Side-chain changes in a minibinder against a 4Fe-4S ferredoxin domain protein

The binder covers a surface of the target, a 4Fe-4S ferredoxin iron-sulfur binding domain protein, where two helical stretches and their flanking loops present hydrophobic side chains alongside polar and charged ones. All structures here are computed, so every effect on binding is a prediction rather than a measurement.

Target sequence: MWGVSISSRLKIINQARCIGCYSCMMACARTYYKTVSIKNSAIVIRTSGGIENAFVCIVCRACTDPPCAEVCPRNALSKRKGGGVALNKELCDGCEKCMSACIIGAIHMDGEQKAIVCRHCGVCTGFCPHEVLEMIKVEDAGKQNSAASS

Starting 91-residue minibinder: QRHFYKYFLKYSKKIFKKRIKYLKKKGNDDYKDVLILMKRMVKIIKNKKITKKHKIIFLRLILFLIKDDKELYKKLSKKIYKYIKFVKKNQ

A model of the two together, with the target as the first chain:
Amino acid sequence: MWGVSISSRLKIINQARCIGCYSCMMACARTYYKTVSIKNSAIVIRTSGGIENAFVCIVCRACTDPPCAEVCPRNALSKRKGGGVALNKELCDGCEKCMSACIIGAIHMDGEQKAIVCRHCGVCTGFCPHEVLEMIKVEDAGKQNSAASS
Amino acid sequence: QRHFYKYFLKYSKKIFKKRIKYLKKKGNDDYKDVLILMKRMVKIIKNKKITKKHKIIFLRLILFLIKDDKELYKKLSKKIYKYIKFVKKNQ
């Protein structure tokens, strides 16, 4: 169940250390979907390919004024105190408006066409071998969290 | 040393392959991710350049991923714990 507030949020502290092992995604998918299927992970790792294996880790920024919640016509996404959103899957109709509203691409759909959004639980940080991911206190994250403020 | 990790890999691959076959038979496409997990296990365990810390974190990940799969957990958990102890004690 989603909490009404958060005190800590997931942050990418060193993107360059990511080796694309996918351990964080597997842990995330297992936690909430009971599967190793990485497509059910709120964390996304993309590769640019090419000569160097560059990996881009994408994580919800726990926005103070989340555009994904603003555009949800079903009120399936609601603001949490401290940042980010909670999802009521019963209300989600799979319209994908929240995906378009998130400018960093941190939202996608599961196999039932329901939104996947990071809960900022921190489980993934225990499985990153290179400290790419960390939980930080909302106070230490600054005054506002925003996809645009990075 | 070489004998112990090869025995662990051979046994673990057998168990993962059996699980993959079962999932395919049931029409459950999660077998694709179990295959990825198996291939990564082989790569991680064989790679001499991967740190002791990284190997241990990955072995704990396997335990975490299989803990609700009673068939995999029953067959793998004890051997994974034993291998973690081996990695911790050996340079």
């Amino acid at each position: 169940m989603w909490g009404v507030s958060i005190s800590s949020r997931l942050k990418i502290i060193n993107q360059a250390r990511c080796i694309g092992c996918y351990s964080c995604m597997m842990a995330c998918a297992r936690t909430y979907y009971k599967t190793v299927s990485i497509k059910n992970s709120a964390i996304v790792i993309r590769t640019s390919g090419g000569i160097e294996n560059a990996f881009v880790c994408i994580v919800c920024r726990a926005c103070t004024d989340p555009p994904c919640a603003e555009v949800c016509p079903r009120n399936a996404l609601s603001k949490r105190k401290g940042g980010g959103v909670a999802l009521n899957k019963e209300l989600c109709d799979g319209c994908e408006k929240c995906m378009s509203a998130c400018i960093i691409g941190a939202i996608h759909m599961d196999g039932e066409q329901k939104a996947i959004v990071c809960r900022h639980c921190g489980v993934c940080t225990g499985f990153c071998p290179h400290e790419v991911l960390e939980m930080i206190k909302v106070e230490d994250a600054g005054k506002q969290n925003s996809a645009a403020s990075s | 040393q070489r004998h112990f990790y090869k025995y662990f890999l051979k046994y673990s691959k057998k168990i993962f392959k059996k699980r993959i076959k079962y999932l395919k038979k049931k029409g459950n496409d999660d077998y694709k991710d179990v295959l990825i997990l198996m291939k990564r296990m082989v790569k991680i365990i064989k790679n001499k350049k991967i740190t002791k810390k990284h190997k241990i974190i990955f072995l704990r990940l396997i335990l975490f991923l299989i803990k609700d799969d009673k068939e995999l957990y029953k067959k793998l958990s004890k051997k994974i714990y034993k291998y973690i102890k081996f990695v911790k004690k050996n340079q």

Initially, binder helix 3 lies across target S23, M26, A27, R30, V123 and F127, while helix 2 meets the loops around target Y22 and V36. Each candidate is made from, and compared with, the working design, the best one so far.

The first candidate combines I36L in helix 2 with K67R in helix 3, where the original residues only graze target M26 and R30, respectively. The predicted effect is positive, and both mutations enter the working design. L36 packs against target Y22, M26 and I38, whereas R67 still just brushes R30. Leucine's shape may suit this hydrophobic patch better, but neither mutation is tested alone.

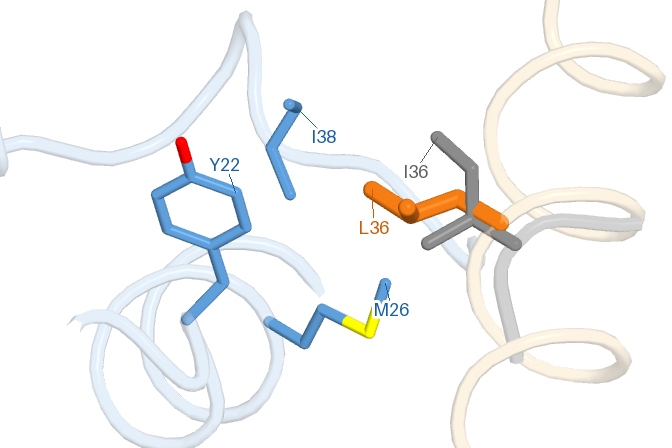
I36L beside target Y22, M26 and I38, with the old side chain gray, the new one orange and target residues blue. Dashes in these pictures mark polar contacts in a single prediction; the text follows the consensus of the predictions, so the two can differ.

V34Y replaces a helix 2 valine that rests on target V36. Here the predicted effect is negative. Tyrosine finds no stable contact, and binder D30 and D33 lose hydrogen bonds to target T35 and the I38 backbone. The ring may be too bulky for the valine's place.

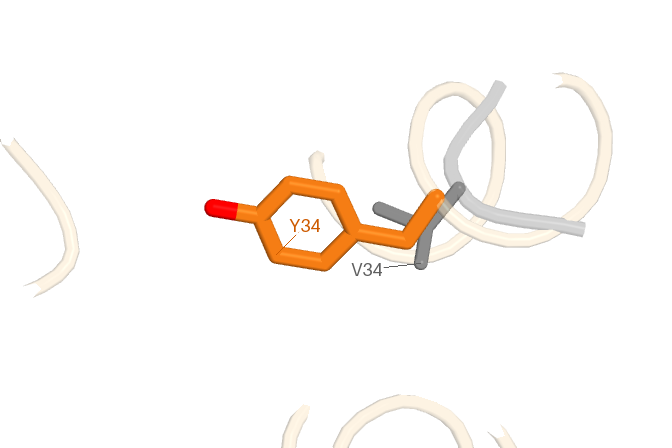
V34Y, with the old binder overlaid on the new pose and no target residue near enough to draw.

D33E and L65E come together. In helix 2, D33 touches target V36 and S37 and hydrogen-bonds to the I38 backbone; in helix 3, L65 lies against target M26 and R30. The predicted effect is strongly negative, with no reliable binding pose. A carboxylate beside M26 could be costly, although the longer side chain at 33 may also contribute.

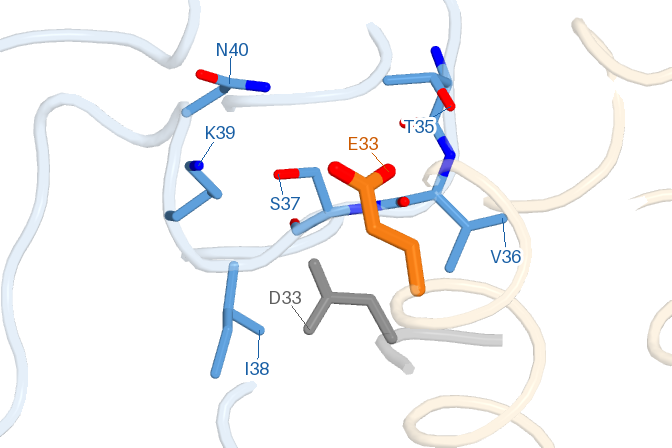
D33E overlaid on the earlier pose, near target T35, V36, S37, I38, K39 and N40.

L61A shortens a helix 3 leucine seated on target S23, A27 and F127. A strongly negative predicted effect follows. The binder has no dependable placement, probably because a methyl group leaves this hydrophobic site underfilled.

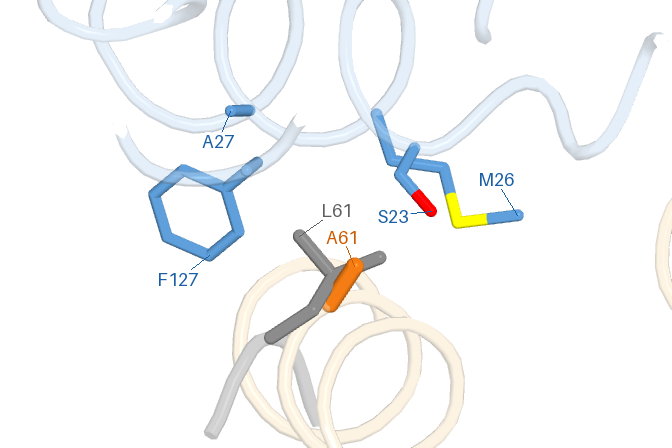
L61A with target S23, M26, A27 and F127.

R40L removes a helix 2 arginine that touches target C21 and hydrogen-bonds to the backbone of G20 and C21. The predicted effect is neutral, and R40 stays. Leucine packs on target Y22, which may compensate for the lost hydrogen bonds.

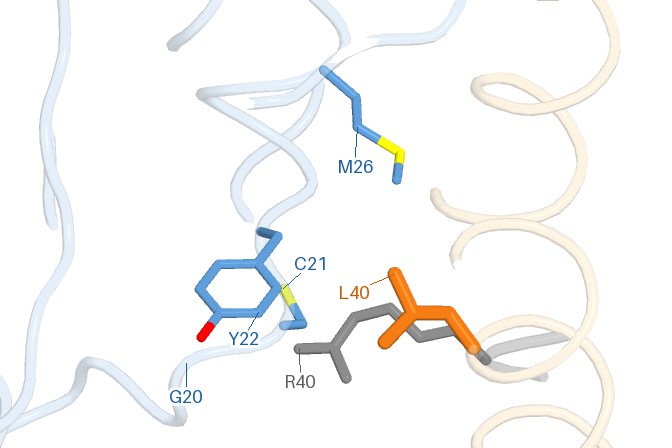
R40L with target G20, C21, Y22 and M26.

F64Y adds a hydroxyl to a helix 3 ring that contacts target A27, R30, V123 and F127. With an essentially neutral predicted effect, it is not retained. Tyrosine preserves the packing and a backbone hydrogen bond to R30, and adds hydrogen bonds to target R30 and T31. These may merely repay the cost of taking the hydroxyl out of water.

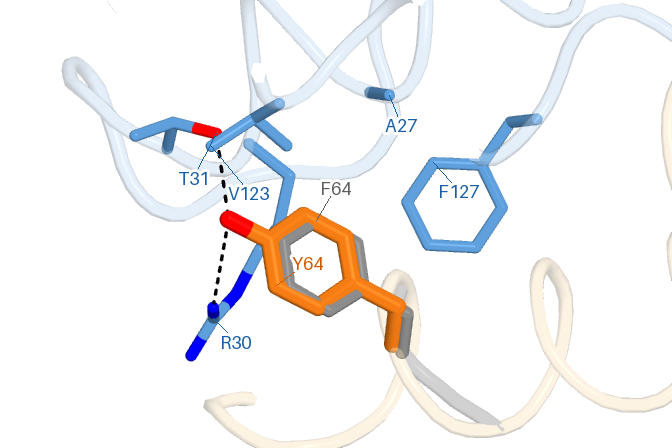
F64Y with target A27, R30, T31, V123 and F127.

F58Y makes the same exchange at a helix 3 position that only skims target S23. Its predicted effect is positive, and Y58 joins the working design. The tyrosine packs on target C21. Elsewhere, binder F16 gains contact with target M26 and V36, and binder D30 with target K39, while D30 and D33 give up some loop contacts. The benefit may come partly from this reseating.

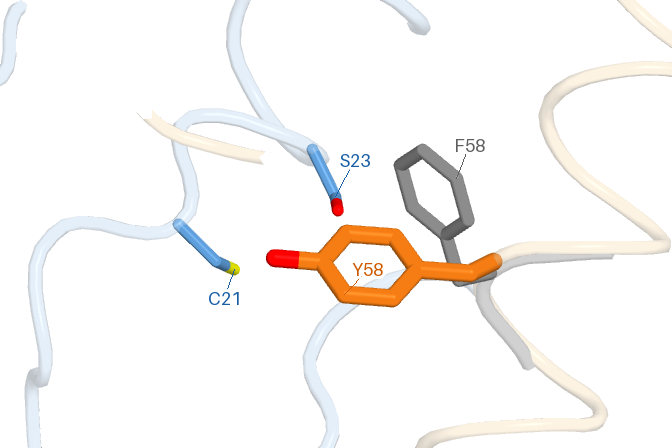
F58Y with target C21 and S23.

L61F enlarges the leucine that now contacts target S23, M26, A27 and F127. The predicted effect is sharply negative. Phenylalanine reaches the same residues, but the binder shifts and the recently gained F16 and D30 contacts disappear. The site appears too tight to take a ring without displacing the binder.

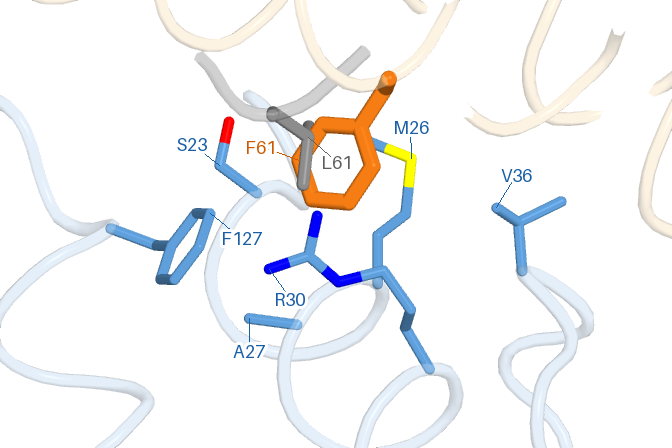
L61F with target S23, M26, A27, R30, V36 and F127.

R19L alters a helix 1 arginine that hydrogen-bonds to target T35. This candidate has a negative predicted effect. Leucine scarcely reaches target V36; binder L23 and D30 now contact that valine, and F16 loses its packing. The arginine's long polar reach may help hold helix 1 in position.

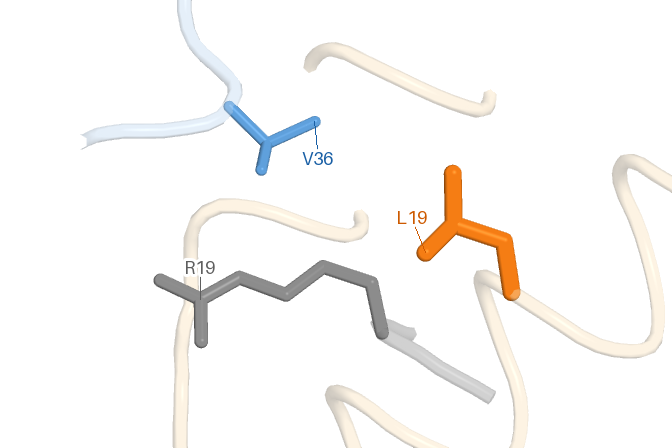
R19L near target V36, with the old binder overlaid on the new pose.

R19Y, at the same partner of target T35, is paired with L36I, which reverts the leucine lying on target Y22. For the pair, the predicted effect is negative. I36 still touches Y22, but Y19 only brushes target V36, and binder F16 again loses its contacts. The resemblance to R19L suggests a cost from losing the arginine, though the reversion's share is unresolved.

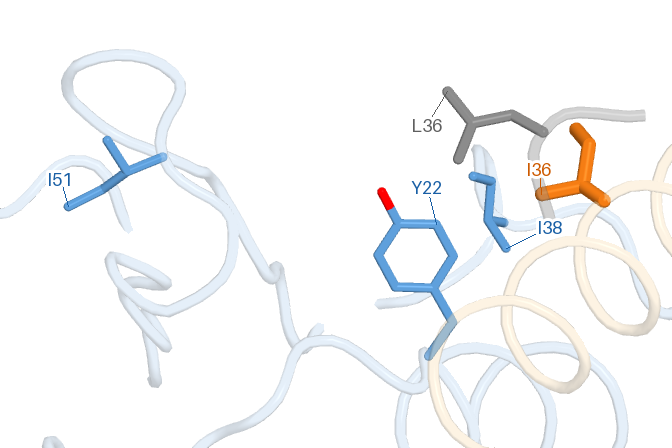
L36I with target Y22, I38 and I51.

L37M changes a helix 2 leucine nestled against target Y22, M26 and I38. The predicted effect proves negative. Methionine makes only a glancing contact with target V36, binder R40 loses a hydrogen bond to the target I19 backbone, and binder K43 loses its salt bridge to target E52. New contacts with target P129 apparently do not compensate. Branched leucine probably fills this patch better than a flexible, linear chain.

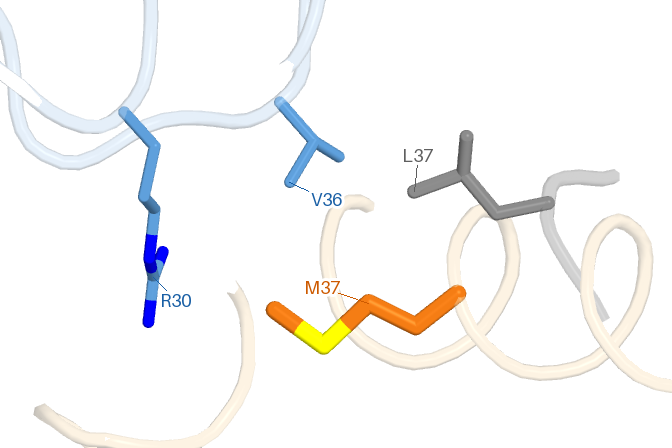
L37M near target R30 and V36, with the old binder overlaid on the new pose.

D33L and Y58H replace residues that touch target I38 and C21, respectively. Together their predicted effect is strongly negative, and no credible pose emerges. The loop may prefer a small polar neighbour at 33, or histidine may pack less well than tyrosine; the pair cannot separate these possibilities.

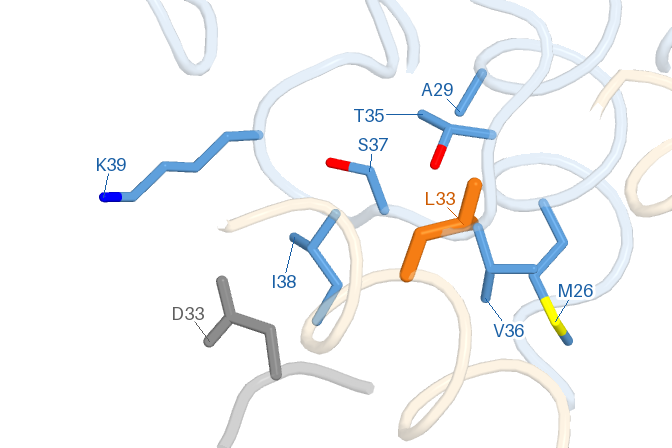
D33L overlaid on the earlier pose, near target M26, A29, V36, S37, I38 and K39.

L61R puts arginine in place of the leucine among target S23, M26, A27 and F127. The predicted effect is heavily negative. The complex lacks a well-defined arrangement, plausibly because a long, charged side chain suits neither the site's size nor its chemistry.

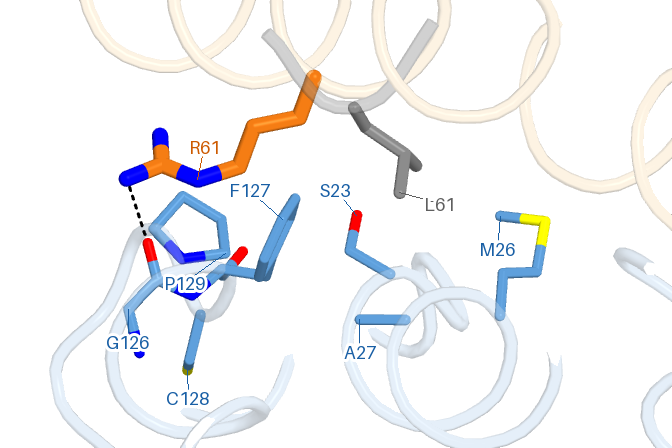
L61R with target S23, M26, A27, G126, F127, C128 and P129.

L61H exchanges that same leucine for histidine. Again the predicted effect is strongly negative, without a trustworthy pose. Histidine likely combines the awkward shape of a ring with polar atoms that are costly to bury.

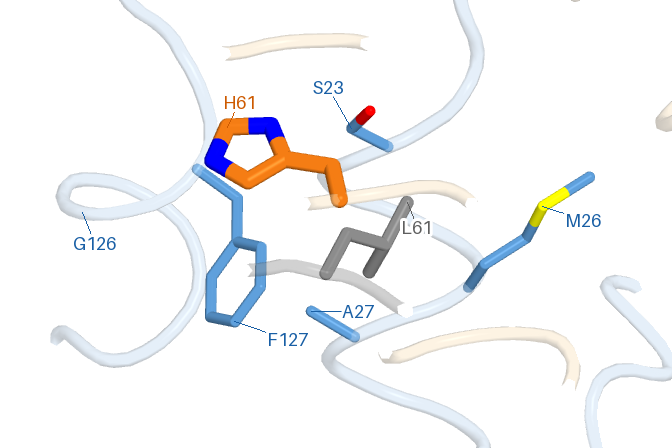
L61H with target S23, M26, A27, G126 and F127.

L61E and F64P replace both that leucine and the neighbouring ring on target A27, R30, V123 and F127. Their joint predicted effect is severely negative, leaving the binder's position uncertain. Glutamate would bury a charge, and proline would remove aromatic packing and could distort helix 3; either might suffice.

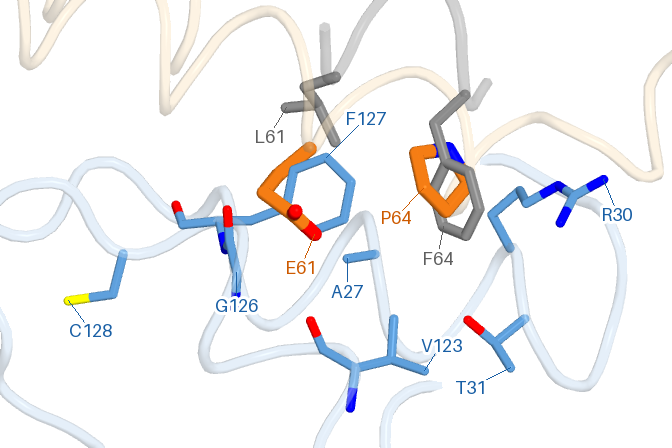
L61E and F64P overlaid on the earlier pose, near target A27, R30, T31, V123 and F127.

L61S substitutes serine for the leucine against target S23, M26, A27 and F127. This too has a strongly negative predicted effect. No convincing pose forms, presumably because serine is both too small and too polar to replace leucine's packing.

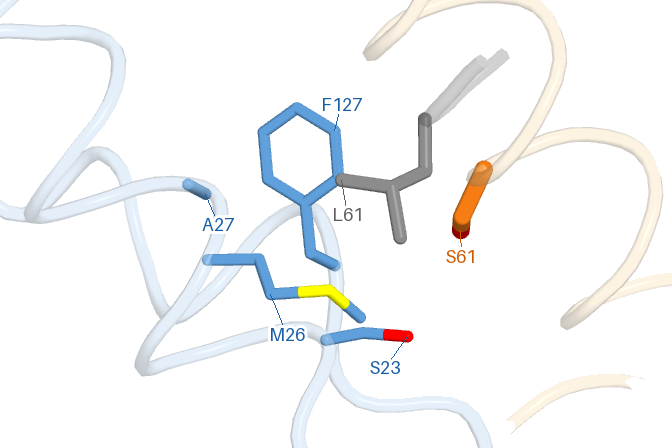
L61S with target S23, M26, A27 and F127.

The best design overall carries I36L, F58Y and K67R. It is predicted to be far better than the starting design, and its interface is modelled with confidence.

Final sequence: QRHFYKYFLKYSKKIFKKRIKYLKKKGNDDYKDVLLLMKRMVKIIKNKKITKKHKIIYLRLILFLIRDDKELYKKLSKKIYKYIKFVKKNQ

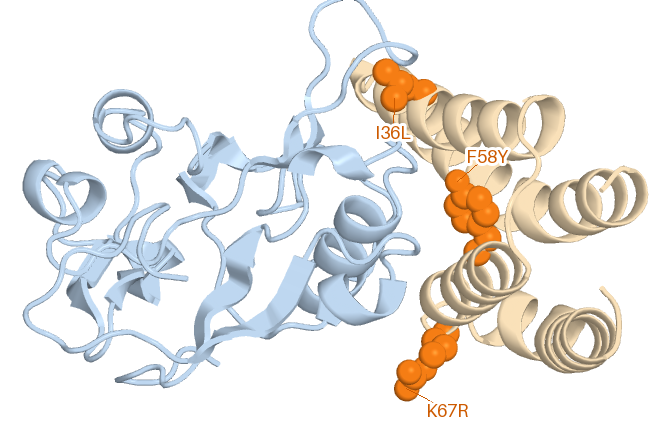
The final complex, with the target pale blue, the binder pale orange and side chains that differ from the start as orange spheres.

The predictions favor a closely fitted hydrophobic centre. Binder position 61 needs leucine against target S23, M26, A27 and F127, since the smaller, aromatic and charged replacements all fare far worse. Position 64 accepts phenylalanine or tyrosine, and tyrosine is preferred to phenylalanine at 58, beside target C21. In helix 2, L37 on target Y22, M26 and I38 and compact V34 on target V36 are favored over methionine and tyrosine, respectively. L36 and L65 add nonpolar packing, though they are tested only in combinations.

Around this centre, the predictions favor keeping binder R19 for target T35, while position 40 tolerates arginine or leucine. Binder D30, K43, K53 and D68 form modelled salt bridges with target K39, E52, E131 and R30, respectively, but are not individually tested. Binder R67 lies near the like-charged target R30 and has no demonstrated benefit of its own. The changes to avoid are those that underfill, crowd or add charge to the hydrophobic centre, or that strip the polar contact from position 19.